The target is a VOC family protein from an Alphaproteobacteria bacterium: MPSEIRHIVFSGAEIASAVREYRRNAGRPLPNGSLRRVDIGTNSGSVRVSLEIAPDNGISTATFDVGSAEITEALVAYCGAHNVPLPAAGAKSLQRFGDSVLLIVALNVTGSGWPLSAGLARATQPKQMPAAAD

The starting design is a minibinder of 78 residues: DNILSFEEFNELKEEFIEAFREEIGIDEEEISDKVYIWIRYNEDGSVDYYLYVIVDGETYYAYKSDDGVKVEVFPYPQ

The two are predicted to dock like this:
């Protein structure tokens, strides 16, 4: 049972930026151009994204399909580049979340966890959440 | 099972965003669309909820207390 679950929501624009950065760094850049559309969907239960790009030189638009494994890697890299806190460990999965994508990170936390300030007061009683221990 | 539904996430987000507006006077347009909620399960069975919001390159977090939602500046990501 995980003792910590994190929810990180990415807009279509953020996903497009993440994929562009990821592919550029991998030597497989997407064409330079205007992002016309981000289509977020599922294929057999897995999140899939299509990016429609209009090249700068006015040639017809092109569509690029990105699967869940690449989206996950791109979003992880995006968090590191953009100061979004993301633990290195933990099981990562994606869900379609309205017109956005939810990155879920589930992990066990031992000892002093985040946040670093131990003085945070309060307990909100869990509604339906299980107790966690480690 | 322990993953927030779309509705639960948005309800919590709305509550925390309102607290951000009240505590630090941030216009809604300045709030990043990036919302980072994490849930910590404590050994005594209690559950803590936190929110991160990035505004002008600065990261803030909010948490619930008995007196309502509190907001603090997160000094540094580690």
């Amino acid at each position: 049972m995980p003792s910590e679950i994190r929810h990180i929501v990415f807009s279509g624009a953020e996903i497009a930026s993440a994929v562009r950065e990821y592919r550029r760094n991998a030597g497989r850049p997407l064409p330079n151009g205007s992002l016309r559309r981000v289509d977020i969907g599922t294929n057999s239960g897995s999140v899939r994204v299509s990016l429609e790009i209009a090249p700068d030189n006015g040639i017809s638009t092109a569509t690029f399909d990105v699967g869940s494994a690449e989206i996950t890697e791109a979003l992880v890299a995006y968090c590191g580049a953009h100061n979004v806190p993301l633990p290195a460990a933990g099981a990562k999965s994606l869900q379609r979340f309205g017109d956005s994508v939810l990155l879920i990170v589930a992990l066990n936390v031992t000892g002093s966890g985040w946040p670093l300030s131990a003085g945070l007061a309060r307990a909100t009683q869990p509604k339906q959440m299980p107790a966690a221990a480690d | 099972d322990n993953i927030l539904s779309f509705e639960e996430f948005n309800e919590l987000k709305e509550e925390f965003i309102e607290a951000f507006r009240e505590e630090i006077g941030i216009d809604e347009e300045e709030i990043s669309d990036k919302v980072y909620i994490w849930i910590r399960y404590n050994e005594d069975g209690s559950v803590d909820y936190y929110l991160y919001v990035i505004v002008d390159g600065e990261t803030y977090y909010a948490y619930k207390s008995d007196d309502g939602v509190k907001v603090e500046v997160f000094p540094y990501p580690q």

The site centres on a target strand running from Ser3 to Phe10. The binder's first strand pairs with it, Ile37, Ile39 and Tyr41 making backbone hydrogen bonds to target His7, Ile5 and Ser3 respectively. Binder Ile3, Leu4, Phe6 and Phe9 cover a neighbouring patch that includes target His7, Val9, Phe97 and Ile104.

All structures and binding outcomes here are computed, not measured. Each round mutates the baseline, the best design so far, and is compared with it.

## Round 1: Position 42

Looking at asparagine 42 to threonine, the predicted binding verdict is neutral. Neither residue keeps hold of the target from this first-strand position. The pose shifts and binder Arg40 gains a salt bridge to target Glu4, to no evident benefit. The starting design remains the baseline.

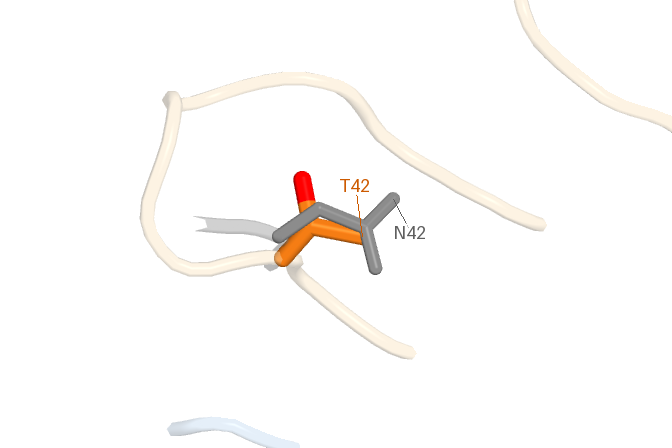
Asparagine 42 to threonine, with the old side chain in gray overlaid on the new in orange; target residues, blue in other close-ups, are too distant to appear. Each close-up shows one of several predicted models, with close polar atoms joined by dashes; the description keeps to bonds found in a majority of the models.

## Round 2: Position 4

What leucine 4 to aspartate produces is far weaker predicted binding. Leu4, in the binder's opening loop, rests against target His7 and hydrogen-bonds to it through its backbone. The variant cannot be placed reliably and is dropped. A short, charged side chain probably cannot replace leucine's nonpolar packing.

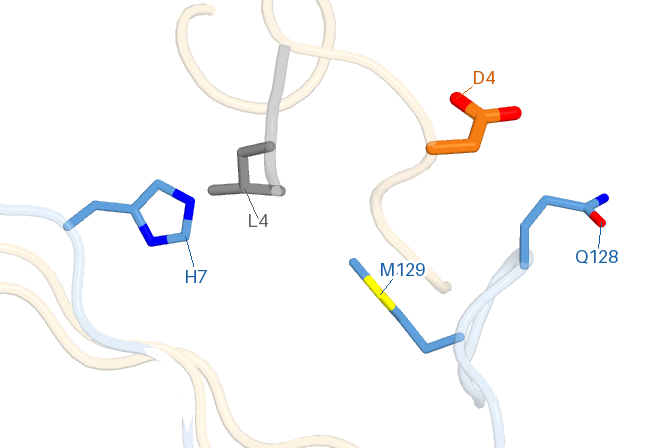
Leucine 4 to aspartate, overlaid on the baseline pose with target His7, Gln128 and Met129.

## Round 3: Position 34

For the lysine 34 to asparagine variant, we'd expect binding on par with the baseline's. Lys34, in a binder loop, forms a salt bridge with target Glu14 and lies against target Val84, whereas asparagine only grazes them. That bridge may be dispensable, or offset by one that appears between binder Arg40 and target Glu4. Lysine stays.

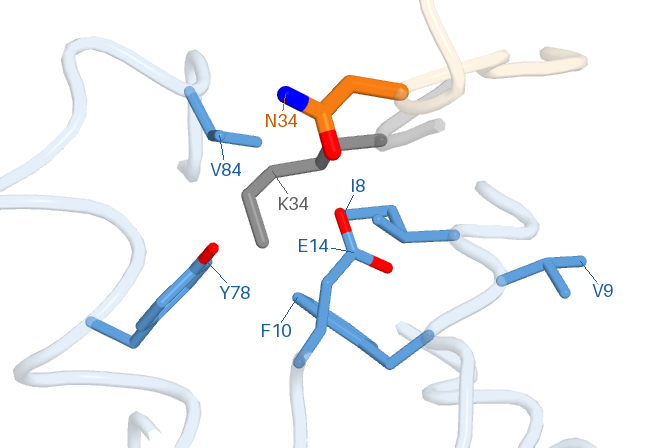
Lysine 34 to asparagine, with target residues including Phe10, Glu14 and Val84.

## Round 4: Positions 4 and 43

Here leucine 4 to isoleucine and glutamate 43 to tyrosine are examined together. Predicted binding is diminished, and neither is kept. Binder Glu43, in a loop, has no lasting contact to lose, so suspicion falls on how isoleucine fits against target His7. However, the variant's pose is uncertain and the two effects cannot be separated.

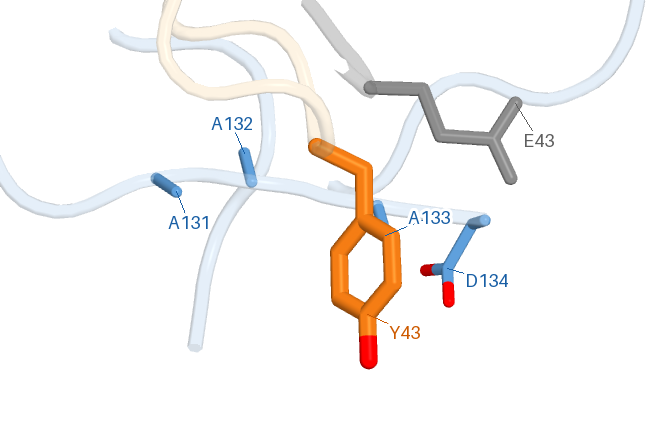
Glutamate 43 to tyrosine, overlaid on the baseline pose with target Ala131 through Asp134.

## Round 5: Positions 6 and 61

Looking at phenylalanine 6 to isoleucine with tyrosine 61 to tryptophan, the computed verdict is neutral. In the binder's first helix, Ile6 still meets target Phe97 but loses target Gly98. On its third strand, Trp61 trades target Leu120 for Ala123. Both contacts remain nonpolar, which may explain the tolerance. The baseline is unchanged.

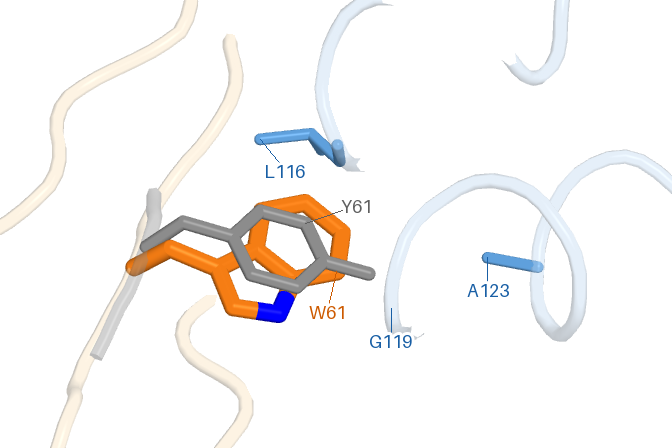
Tyrosine 61 to tryptophan, overlaid in the new pose with target Leu116, Gly119 and Ala123.

## Round 6: Position 4

What leucine 4 to glutamine produces is weaker predicted binding, with no dependable pose. Glutamine is close to leucine in size but polar, so it presumably covers target His7 less well. Leucine stays, and since the isoleucine-containing variant also falls short, its shape may matter alongside its hydrophobicity.

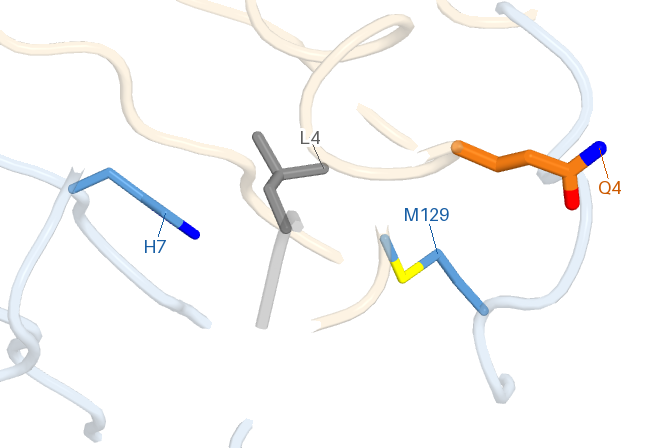
Leucine 4 to glutamine, overlaid on the baseline pose with target His7 and Met129.

## Round 7: Position 39

For the isoleucine 39 to phenylalanine variant, we'd expect binding far weaker than the baseline's. Binder Ile39 pairs with the backbone of target Ile5 while pressing against target His7. The variant finds no convincing placement and is discarded. A rigid aromatic ring plausibly crowds the seam between the strands.

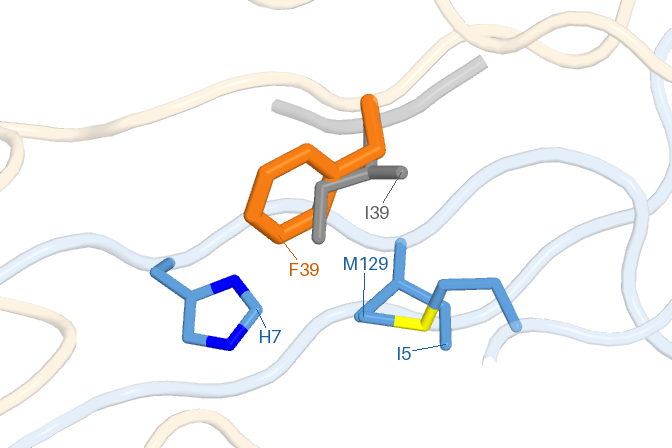
Isoleucine 39 to phenylalanine, overlaid on the baseline pose with target Ile5, His7 and Met129.

## Round 8: Position 38

Here tryptophan 38 to aspartate is examined. Predicted binding is enhanced by it. On the binder's first strand, Trp38 lies across target Glu4 and Arg6. In a shifted pose, aspartate stays against Arg6 and adds a salt bridge to it. That attraction seems to outweigh repulsion from the nearby, similarly negative Glu4. Asp38 enters the baseline.

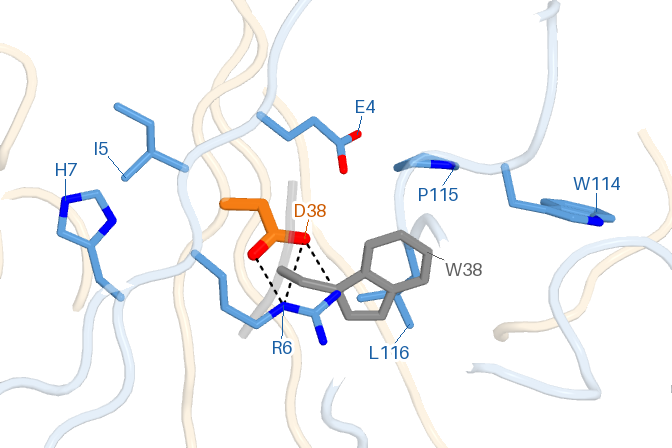
Tryptophan 38 to aspartate, with target residues including Glu4, Arg6 and Trp114.

## Round 9: Positions 3 and 40

Looking at isoleucine 3 to methionine with arginine 40 to glutamine, the predicted verdict is strongly unfavorable. In the baseline, loop residue Ile3 touches target Gln95 and Ile104, and strand residue Arg40 lies against target Glu4. The variant has no trustworthy pose. Altered loop packing or the loss of a positive charge beside Glu4 could each be responsible, and both mutations are dropped.

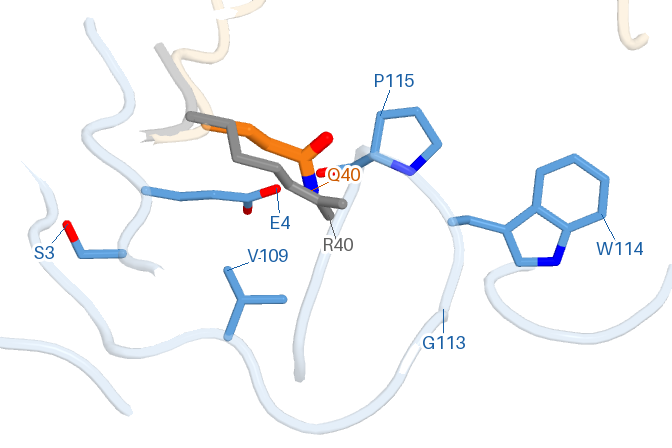
Arginine 40 to glutamine, overlaid on the baseline pose with target residues including Glu4, Val109 and Trp114.

## Round 10: Position 9

What phenylalanine 9 to glutamine produces is much weaker modelled binding. From the binder's first helix, Phe9 nestles among target His7, Val9 and Phe97. A flexible polar side chain is likely a poor substitute for a ring in this partly aromatic patch. The variant cannot be positioned with confidence, and phenylalanine stays.

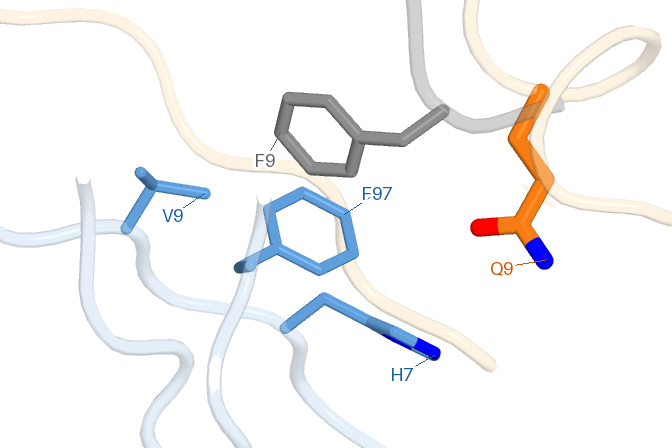
Phenylalanine 9 to glutamine, overlaid on the baseline pose with target His7, Val9 and Phe97.

## Round 11: Position 39

For the isoleucine 39 to valine variant, we'd expect binding stronger than the baseline's. The pose shifts, but valine keeps both the backbone bond to target Ile5 and the packing against target His7, so the contacts alone do not explain the gain. Taken with the phenylalanine result, it suggests a tight space that suits a smaller, strand-favoring residue. Val39 is carried forward.

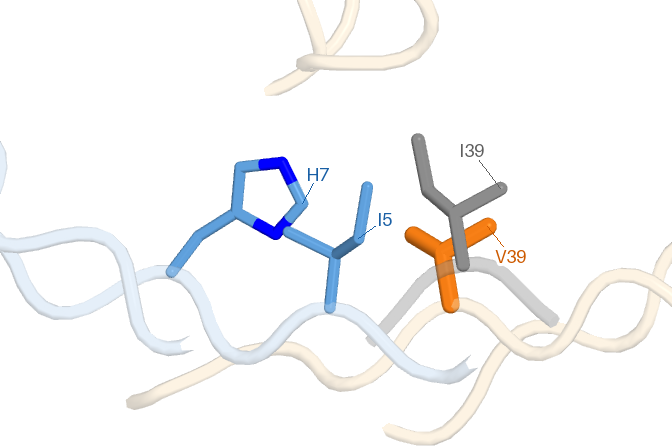
Isoleucine 39 to valine, with target Ile5 and His7.

## Round 12: Positions 41 and 69

Here tyrosine 41 to glutamate and valine 69 to aspartate are examined. Together they enhance predicted binding, and both join the baseline. Binder Glu41 preserves the strand's backbone bond to target Ser3 but gives up tyrosine's contact with target Ile5. Loop position 69 has no persistent target contact before or after.

As the pose adjusts, binder Ile3 reaches target Ile5 and binder Tyr61 meets target Leu120, while binder Glu43 leaves target Met1. This resettling may account for the gain, but neither mutation can be credited alone.

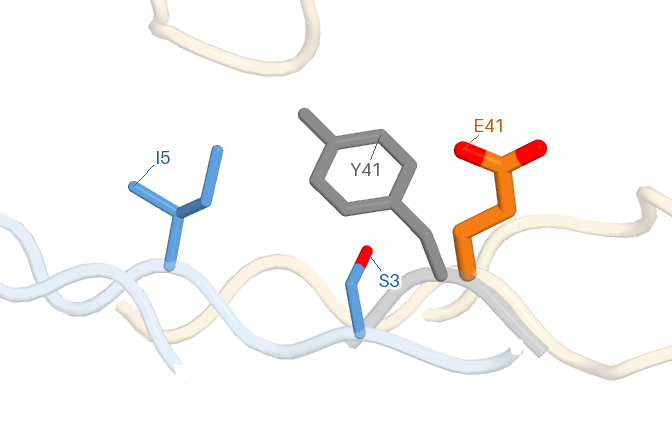
Tyrosine 41 to glutamate, with target Ser3 and Ile5.

## Round 13: Position 59

Looking at threonine 59 to tryptophan, the computed verdict is unfavorable. Thr59, on the binder's third strand, does not consistently touch the target, whereas tryptophan reaches target Pro85 and Ala123. The pose moves, though, and binder Lys34, Tyr36 and Arg40 lose their packing against target Phe10, Arg6 and Trp114 respectively. The new contacts may cost more than they bring, and threonine stays.

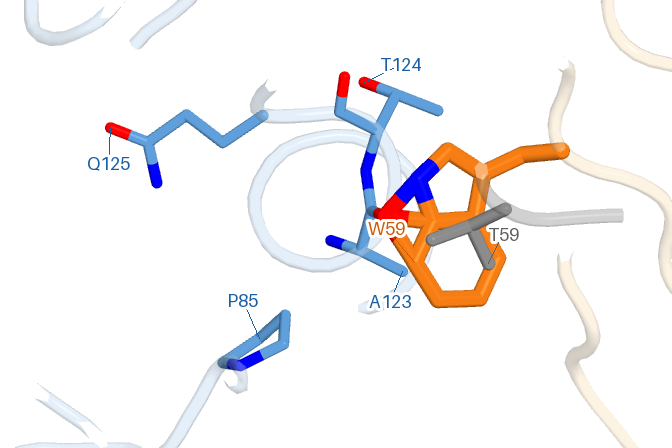
Threonine 59 to tryptophan, with target Pro85, Ala123, Thr124 and Gln125.

## Round 14: Position 59

What threonine 59 to tyrosine produces is weaker predicted binding. The pose shifts, but tyrosine, like threonine, makes no stable contact, so the contacts leave the loss unexplained. Both aromatic replacements fare worse, hinting that bulk is unwelcome here. The baseline stands.

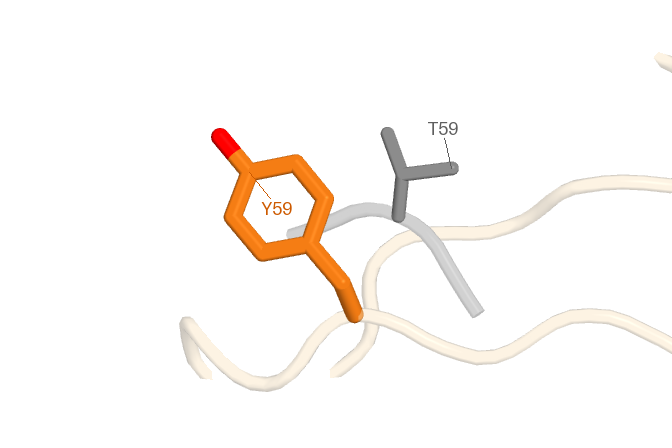
Threonine 59 to tyrosine, overlaid in the new pose, with no target residue near enough to show.

## Round 15: Position 38

For the aspartate 38 to asparagine variant, we'd expect binding weaker than the baseline's. Asparagine replaces the repulsion from target Glu4 with a hydrogen bond, but forfeits the salt bridge to target Arg6. Packing elsewhere is also reshuffled, with gains and losses. Because the two side chains are nearly the same size, the comparison points to charge as aspartate's advantage. Asp38 is retained.

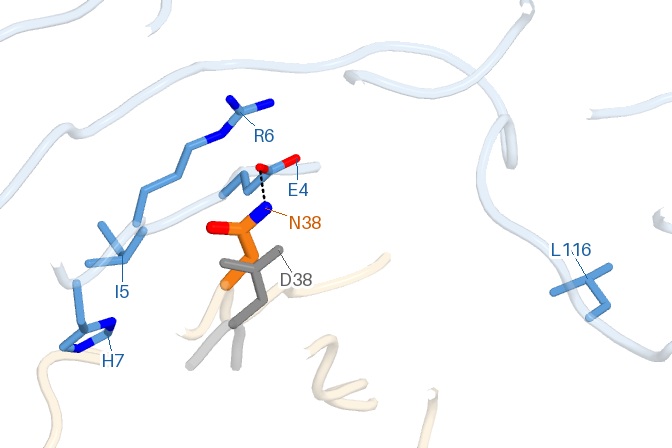
Aspartate 38 to asparagine, with target residues including Glu4, Arg6 and Leu116.

## Round 16: Position 37

Here isoleucine 37 to threonine is examined. Predicted binding is sharply diminished, and the mutation is rejected. Binder Ile37 ties the first strand to target His7 through backbone hydrogen bonds. Threonine could in principle make them too, yet no reliable pose emerges. Isoleucine's nonpolar side chain may help hold the strand in position for pairing.

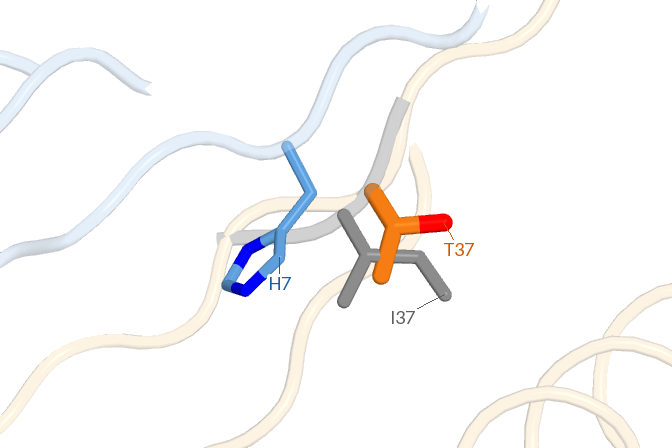
Isoleucine 37 to threonine, overlaid on the baseline pose with target His7.

## The resulting design

The best design carries tryptophan 38 to aspartate, isoleucine 39 to valine, tyrosine 41 to glutamate and valine 69 to aspartate. It is predicted to bind far better than the starting design, with a confidently modelled interface.

Its sequence is: DNILSFEEFNELKEEFIEAFREEIGIDEEEISDKVYIDVRENEDGSVDYYLYVIVDGETYYAYKSDDGDKVEVFPYPQ

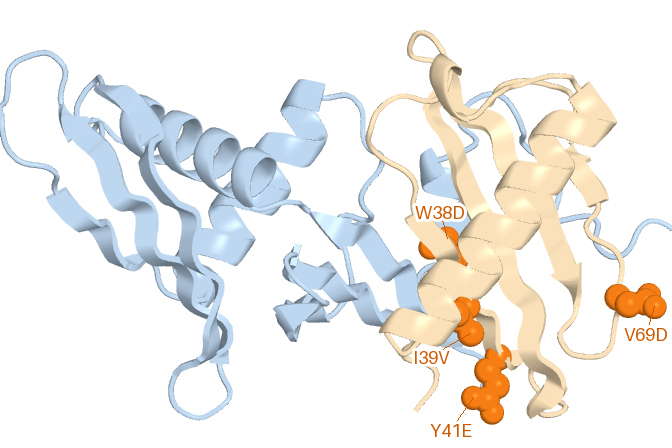
The whole final complex, with the target pale blue, the binder pale orange and the mutated side chains as orange spheres.

The predictions favor a binder strand whose positions 37, 39 and 41 pair with the backbone of target His7, Ile5 and Ser3. Along it, they prefer nonpolar isoleucine at 37, a negative charge at 38 facing target Arg6, and compact valine at 39. Binder Glu41 and Asp69 are supported only as a pair.

Beside the strand, they favor hydrophobic cover from binder Leu4 over target His7, and from binder Phe9 among target His7, Val9 and Phe97. Binder Ile3 and Arg40 are worth keeping, though tested only together, while positions 6, 34, 42 and 61 tolerate the changes tried. The predictions argue against polar residues at binder positions 4, 9 and 37, aromatic bulk at 39 or 59, and removing the charge at 38.